The starting design was a nanobody set against AmpD, the 1,6-anhydro-N-acetylmuramyl-L-alanine amidase of Citrobacter freundii, with all three CDRs touching the enzyme. Every structure and binding effect here was computed rather than measured, and may be mistaken.

Target sequence: MLLDEGWLAEARRVPSPHYDCRPDDENPSLLVVHNISLPPGEFGGPWIDALFTGTIDPNAHPYFAGIAHLRVSAHCLIRRDGEIVQYVPFDKRAWHAGVSSYQGRERCNDFSIGIELEGTDTLAYTDAQYQQLAAVTNALITRYPAIANNMTGHCNIAPERKTDPGPSFDWARFRALVTPSSHKEMT

Starting nanobody, numbered sequentially rather than by an antibody scheme: QVQLVESGGGVVQPGRSLRLSCAASGFTISIYGMGWYRQAPGKQRELVAYISPDGGIKRYADSVKGRFTISRDNSKNTMYLQMNSLKPEDTAVYYCARYNQYVDEPDYWGQGTQVTVSS

Predicted complex (target, then binder):
């Protein structure tokens, strides 16, 4: 999996206007795993792309009236079948974390990469999603080595009202597919 | 029109129980996360309990864990907070809140119901 100017070569590219520069052009050092389904509990529709590009029709579903005004994005989405969609180049700040803290540092958007898994808190993620998340993460670690030791869920950086990626996300399985080790870095 | 109406508050002695209800109208709660917040005089509003849209995930503030139970009945469009073993520090206005689980903050609030725990 190759990066080209902050974009994954193998991803379907859907450029979002919902991004800006990271303060001081800081390299990202944290991976944040999220989940999303739109409408909630439904998969496969165009609505996640529409939300993250600011084009979601507030009248297309009752849930959308409350979210169509939001200025939010993630860097990537991994759909149920493993399709990777990228909205924001990794060197830019996506708007995914909200009010957040990681190891005493606030505003996690400033230094993190947000990857959404199409899913819910309680439904198992697919094998394709684990393989592709690991593949993206390994490419990110090659470019941004600090990520190897800084991978977390949205529920861990945002107090209590965020639950994603939920108890259905198998962290042990994910970490085993990503080979972070102190020996990977030159000692 | 989205409305959340709390009920079941009152004045009770320490150690007693109350059950709060939040009746929703103008939307169907089944696809929303829901929560209870409380605000004591002079303090910031704090999350007490959260429940996911299908009820599969429940979270509680440490101060109420083991004593309070959040639940929902999506067929009645209603959420509940069972408050057992009430303490004077539970005295607050309790607010029902609707989450859109993809945003930072609740998007609709009830008017609140007073709970007072005192001898």
């Amino acid at each position: 999996m190759l990066l080209d100017e902050g974009w994954l070569a193998e991803a379907r590219r859907v450029p979002s206007p919902h991004y800006d520069c990271r303060p001081d052009d800081e390299n990202p050092s944290l991976l944040v795993v999220h989940n999303i389904s739109l409408p909630p509990g439904e998969f496969g529709g165009p609505w996640i792309d529409a939300l993250f590009t600011g084009t979601i029709d507030p009248n297309a579903h009752p849930y959308f009236a409350g979210i169509a005004h939001l200025r939010v994005s993630a860097h990537c989405l991994i759909r149920r079948d493993g399709e990777i969609v990228q909205y924001v180049p990794f060197d830019k700040r996506a708007w995914h974390a909200g009010v957040s803290s990681y190891q005493g540092r606030e505003r996690c958007n400033d230094f993190s990469i947000g990857i959404e898994l199409e899913g819910t808190d309680t439904l198992a993620y697919t094998d394709a999603q684990y393989q592709q998340l690991a593949a993206v993460t390994n490419a990110l670690i090659t470019r941004y080595p600090a990520i190897a030791n800084n991978m977390t869920g949205h529920c861990n950086i945002a107090p209590e009202r965020k639950t994603d990626p939920g108890p259905s996300f198998d962290w042990a399985r994910f970490r085993a597919l990503v080979t972070p080790s102190s020996h990977k870095e030159m000692t | 029109q989205v409305q959340l109406v709390e009920s079941g508050g009152g004045v009770v002695q320490p150690g007693r129980s109350l059950r709060l209800s939040c009746a929703a109208s103008g939307f169907t709660i089944s696809i929303y996360g829901m929560g209870w917040y409380r605000q004591a005089p002079g303090k910031q509003r704090e999350l007490v309990a959260y429940i996911s849209p299908d009820g599969g995930i429940k979270r509680y503030a440490d101060s109420v864990k083991g004593r309070f139970t959040i639940s929902r009945d999506n067929s009645k469009n209603t959420m509940y907070l069972q408050m057992n073993s009430l303490k004077p520090e539970d005295t607050a206005v309790y607010y029902c809140a609707r989450y859109n689980q993809y945003v930072d903050e609740p998007d609709y609030w009830g008017q609140g119901t007073q709970v007072t725990v005192s001898s």

In CDR1, Ile31 and Tyr32 leaned on target Tyr63. CDR2 covered target Asp121, Thr122, Thr163 and Pro167. From CDR3, Tyr102 and Val103 met a hydrophobic patch including target Ile36, Leu38 and Leu70, while Asp104 formed a salt bridge with target Arg161.

## Trial 1: positions 54 and 99

Asp54 to Ser with Tyr99 to Ile heavily underperformed the starting design in silico. Asp54 had hydrogen-bonded to target Thr122, and Tyr99 had rested against target Arg161. The variant could not be placed reliably, so its contacts offered no explanation.

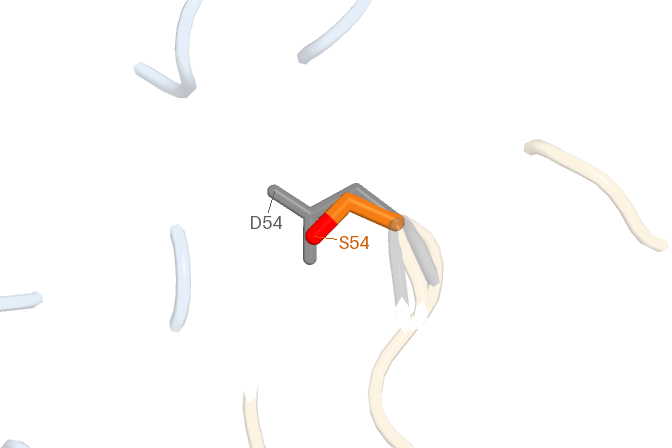
Asp54 to Ser, with the old binder laid onto the new pose, the old side chain gray and the new orange; target residues, blue in other close-ups, were too distant to draw. Throughout, dashed lines are the polar contacts of just the one model drawn; some don't hold up in repeat predictions, and the text doesn't count them.

## Trial 2: positions 31 and 54

Ile31 to Asn with Asp54 to Leu was computed to be strongly unfavorable. The pair put a polar group where Ile31 had touched target Pro40 and Tyr63, and removed the hydrogen-bonding group at position 54. Either could have mattered, but no trustworthy pose emerged.

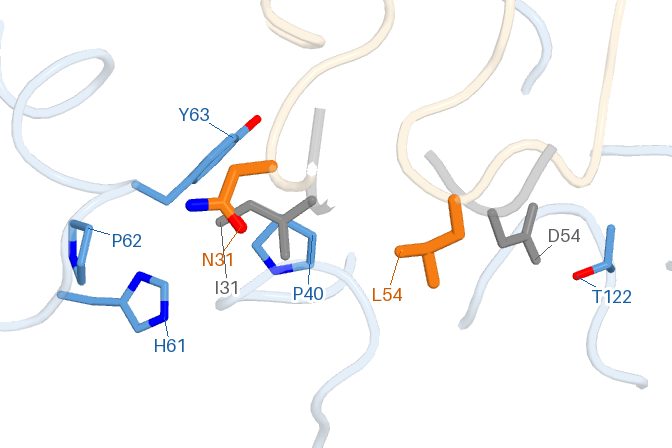
Ile31 to Asn and Asp54 to Leu, with target Pro40, Tyr63 and Thr122.

## Trial 3: position 101

Gln101 to Trp underperformed badly in silico. The glutamine had hydrogen-bonded through its backbone to target Tyr63 and Lys162. A bulky indole may have been incompatible with that close approach, although the new arrangement was too uncertain to tell.

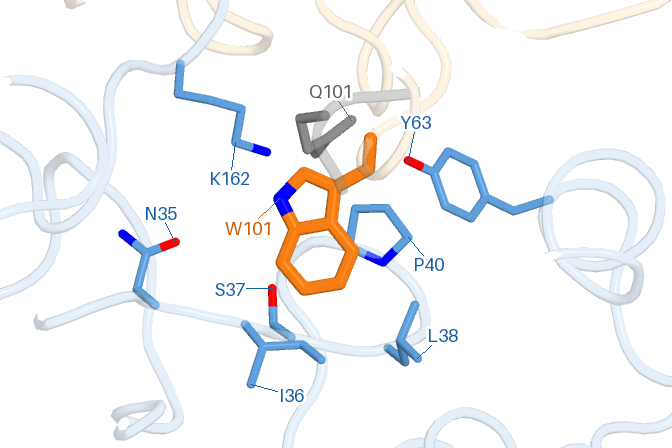
Gln101 to Trp, with target Leu38, Tyr63 and Lys162.

## Trial 4: positions 99 and 103

Tyr99 to Arg with Val103 to Tyr outperformed the start in silico and became the incumbent, the design on which further substitutions were made. Val103 had simply touched target Leu70. Tyrosine, longer and tipped with a hydroxyl, kept that contact and hydrogen-bonded to target His69 and the Gly66 backbone. Arg99 gave up the packing against target Arg161 and found no stable partner, while binder Tyr102 traded target Ile36 and Leu38 for Leu51, Ile67 and Leu70. The contacts pointed toward Tyr103, but this trial did not separate the substitutions.

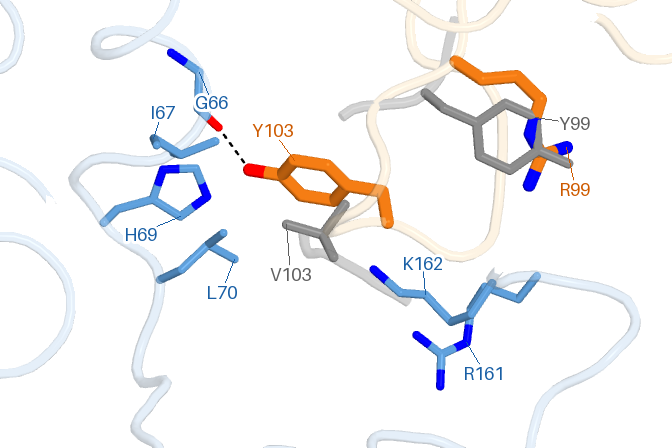
Val103 to Tyr and Tyr99 to Arg, with target Gly66, His69, Leu70 and Arg161.

## Trial 5: positions 32 and 54

Combining Tyr32 to Met with Asp54 to Gln was computed to be highly unfavorable. It removed an aromatic partner for target Tyr63 and lengthened and neutralized the side chain at target Thr122. Without a dependable model of the complex, the cause stayed open.

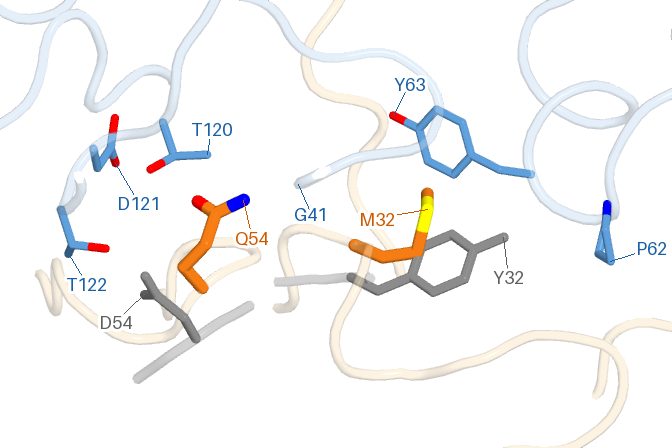
Asp54 to Gln and Tyr32 to Met, with target Tyr63, Asp121 and Thr122.

## Trial 6: positions 31 and 57

Ile31 to Phe with Ile57 to Leu was computed to be favorable, and both were kept. Phe31 stayed on target Pro40 but exchanged Tyr63 for His61. Leu57 touched target Asp121, Thr163 and Pro167 just as isoleucine had, so any benefit there presumably came from its different branching.

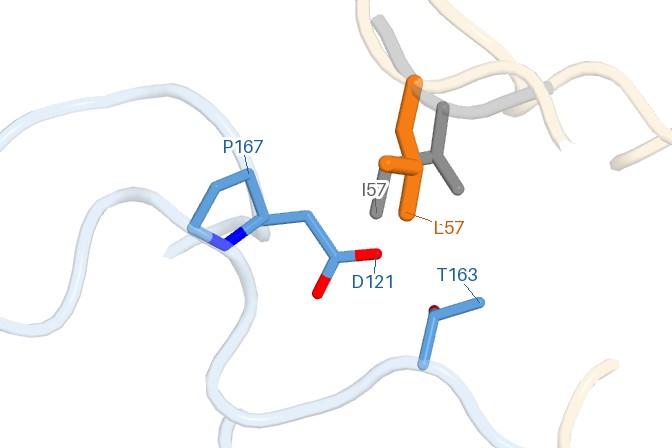
Ile57 to Leu, with target Asp121, Thr163 and Pro167.

## Trial 7: positions 99, 102 and 103

Together, Arg99 to Val, Tyr102 to Phe and Tyr103 to Thr underperformed the incumbent by a wide margin in silico. Binder position 99 made little contact before or after, and Phe102 remained in the hydrophobic patch. Thr103 lost the hydrogen bonds to target Gly66 and His69, making it a plausible suspect.

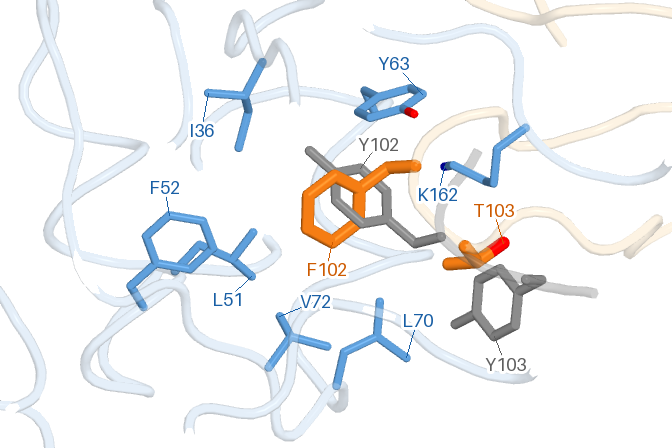
Tyr102 to Phe and Tyr103 to Thr, with target Ile36, Leu51, Leu70 and Val72.

## Trial 8: position 103

Tyr103 to Thr alone was computed to be strongly unfavorable. Threonine still touched target Leu70 and gained a backbone hydrogen bond to target Arg161, but the bonds to Gly66 and His69 disappeared. A hydroxyl apparently needed the reach of the ring to engage that helix.

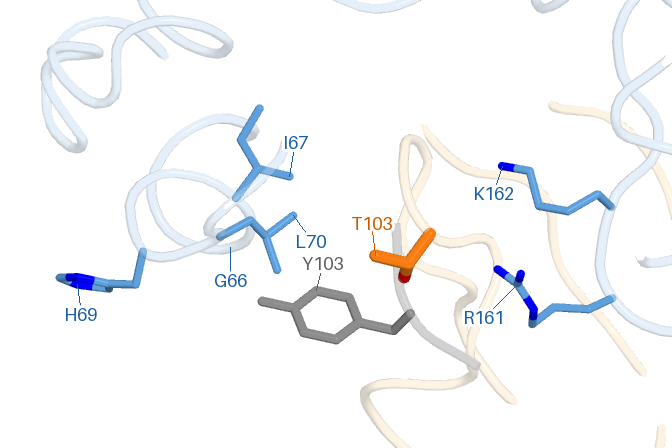
Tyr103 to Thr, with target Gly66, His69, Leu70 and Arg161.

## Trial 9: positions 54, 102 and 103

A variant carrying Asp54 to Ser, Tyr102 to Phe and Tyr103 to Thr underperformed in silico. The binder shifted: Ser54 met target Pro167 instead of Thr122, Leu57 left target Asp121 and Thr163, and Phe102 added target Ile36 and Leu38. Thr103 again lacked the bonds to the helix. The rearrangement may explain why the penalty was smaller than for Thr103 alone.

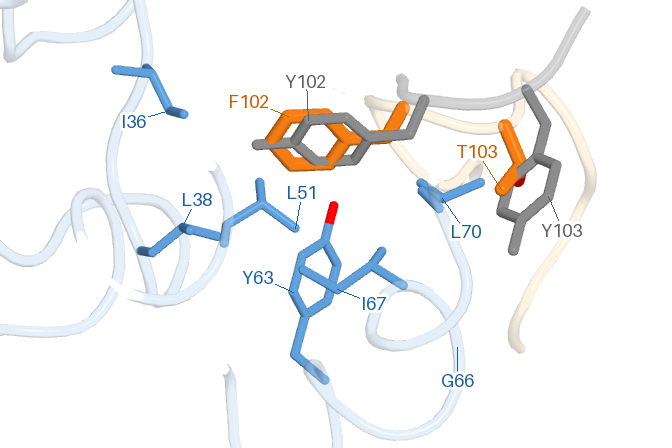
Tyr102 to Phe and Tyr103 to Thr, with target Ile36, Leu38, Tyr63 and Leu70.

## Trial 10: position 31

The reversion Phe31 to Ile was computed to be roughly neutral, and the incumbent kept Phe31. Isoleucine held target Pro40 and returned from His61 to Tyr63. Either hydrophobic residue seemed to serve, implying that Leu57 had supplied most of the gain in trial 6.

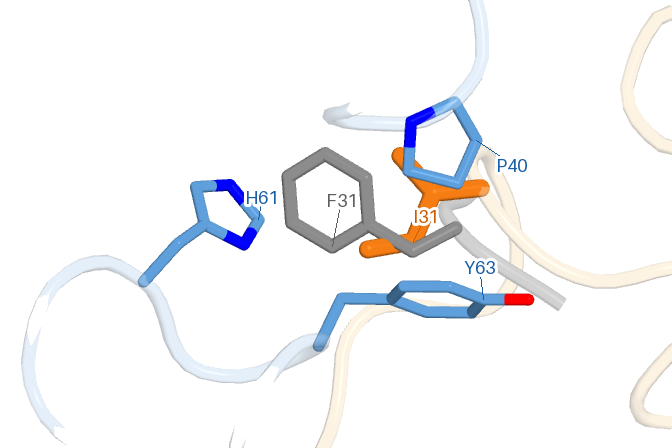
Phe31 to Ile, with target Pro40, His61 and Tyr63.

## Trial 11: position 56

Gly56 to Leu outperformed the incumbent in silico and was carried forward. Glycine had only grazed target Thr122, whereas leucine packed against it, probably burying surface that had been left open. Farther away, Tyr102 regained target Leu38, and Asp104 recovered a hydrogen bond to the target's Val99 backbone.

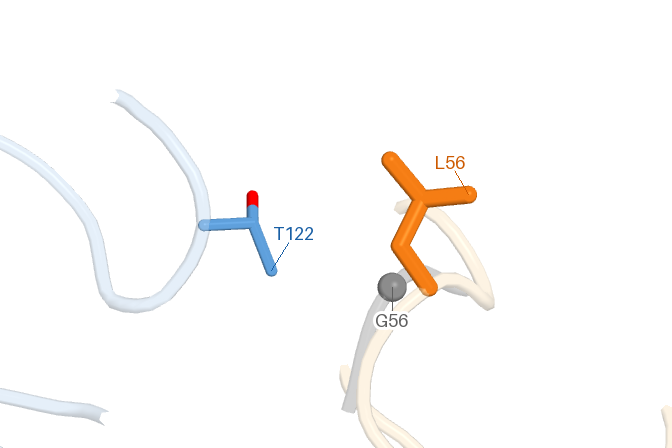
Gly56 to Leu, with target Thr122.

## Trial 12: positions 52 and 53

Ser52 to Asp with Pro53 to Gln was computed to be unfavorable. Neither original residue had a lasting target contact. Gln53 now lay against target Pro40 and hydrogen-bonded to its backbone, while Asp52 brushed target Thr122. Losses elsewhere may have outweighed this: Tyr50 left target Thr163, and hydrogen bonds from Asp54 to target Thr122 and from Arg99 to the target's Glu160 backbone disappeared.

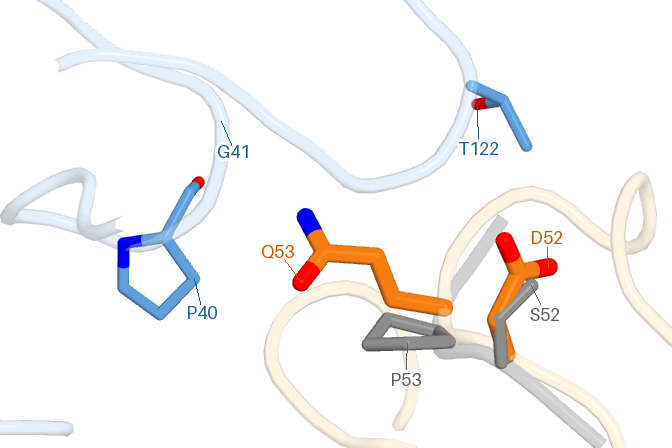
Pro53 to Gln and Ser52 to Asp, with target Pro40, Gly41 and Thr122.

## Trial 13: positions 52, 53 and 102

Ser52 to Asp, Pro53 to Gln and Tyr102 to Phe together outperformed the incumbent in silico, and all were adopted. Gln53 again engaged target Pro40 and Asp54 again lost its bond, but the Tyr50 and Arg99 contacts survived. Only the missing hydroxyl at position 102 distinguished this variant from trial 12, so Phe102 made the difference in this background. It touched the same target residues as tyrosine: Ile36, Leu38, Leu51, Tyr63, Ile67 and Leu70. Such greasy surroundings plausibly preferred a ring with no polar group to bury.

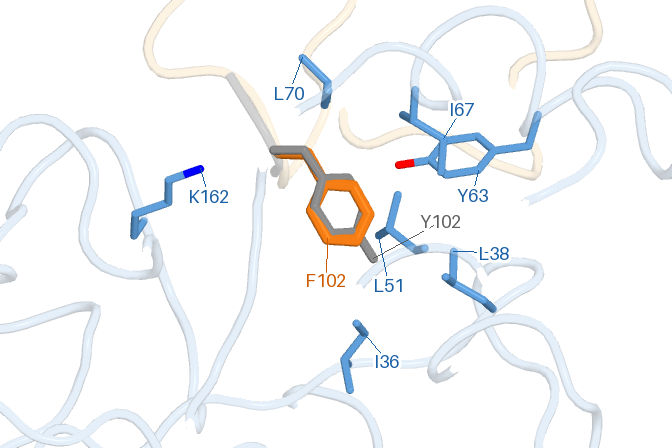
Tyr102 to Phe, with target Ile36, Leu38, Leu51, Tyr63, Ile67 and Leu70.

## Trial 14: positions 53 and 103

Pairing Gln53 to Ala with Tyr103 to Thr was computed to be very unfavorable. Ala53 let go of target Pro40, Thr103 lost the bonds to target Gly66, His69 and Lys162, and binder Asp52 came near the like charge of target Asp121. Given trial 8, threonine could have accounted for much of the drop, leaving alanine's cost unknown.

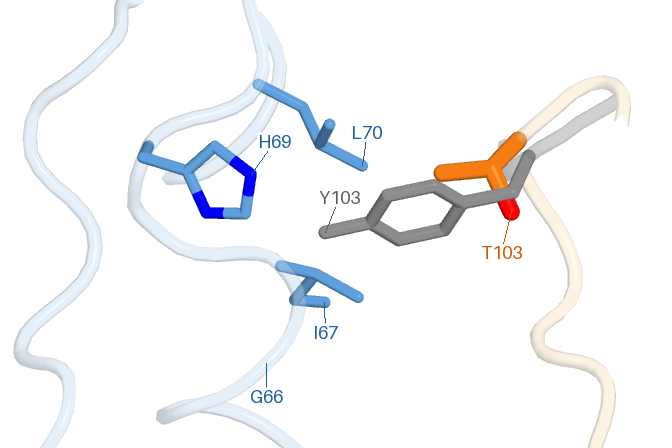
Tyr103 to Thr, with target Gly66, Ile67, His69 and Leu70.

## Trial 15: positions 57 and 103

Leu57 to Asn with Tyr103 to Thr underperformed severely in silico. No reliable pose was found. The pair presumably weakened two regions at once, by placing a polar amide where leucine had covered target Asp121, Thr163 and Pro167, and by removing the tyrosine that reached the target helix.

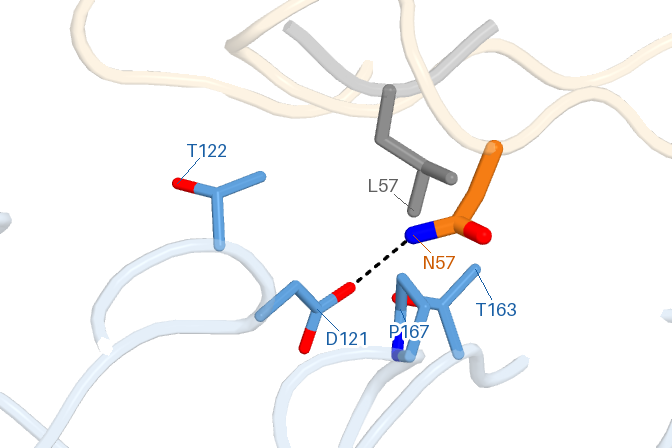
Leu57 to Asn, with target Asp121, Thr122, Thr163 and Pro167.

## The resulting design

The best design came from trial 13 and far outperformed the start in silico. It carried the new residues Phe31, Asp52, Gln53, Leu56, Leu57, Arg99, Phe102 and Tyr103, and its interface was modelled with confidence.

Final sequence: QVQLVESGGGVVQPGRSLRLSCAASGFTISFYGMGWYRQAPGKQRELVAYIDQDGLLKRYADSVKGRFTISRDNSKNTMYLQMNSLKPEDTAVYYCARRNQFYDEPDYWGQGTQVTVSS

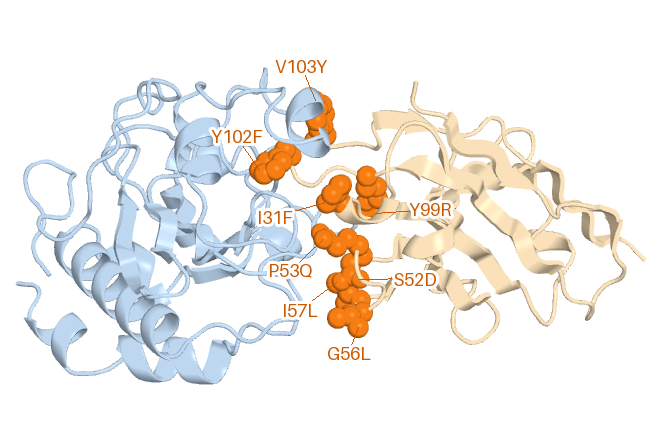
The final complex, with the target pale blue, the binder pale orange and side chains that differ from the start as orange spheres.

The predictions favored a binder anchored by neighboring CDR3 aromatics: a nonpolar ring at 102 in the target's hydrophobic patch, and a tyrosine at 103 reaching target Gly66 and His69. Around them, Gln101 bonded through its backbone to target Lys162, Arg99 to the target's Glu160 and Arg161 backbone, and Asp104, never varied, kept its salt bridge.

In CDR2, they favored leucines at 56 and 57, covering target Thr122, Thr163 and Pro167. Binder position 31 accepted either Ile or Phe against target Pro40, while Asp52 and Gln53 were favorable only in combination with Phe102. They argued most clearly against shortening Tyr103 to Thr or placing Trp at 101. Replacing Asp54 also looked risky, although it was never tested alone and its hydrogen bond was absent from the final model.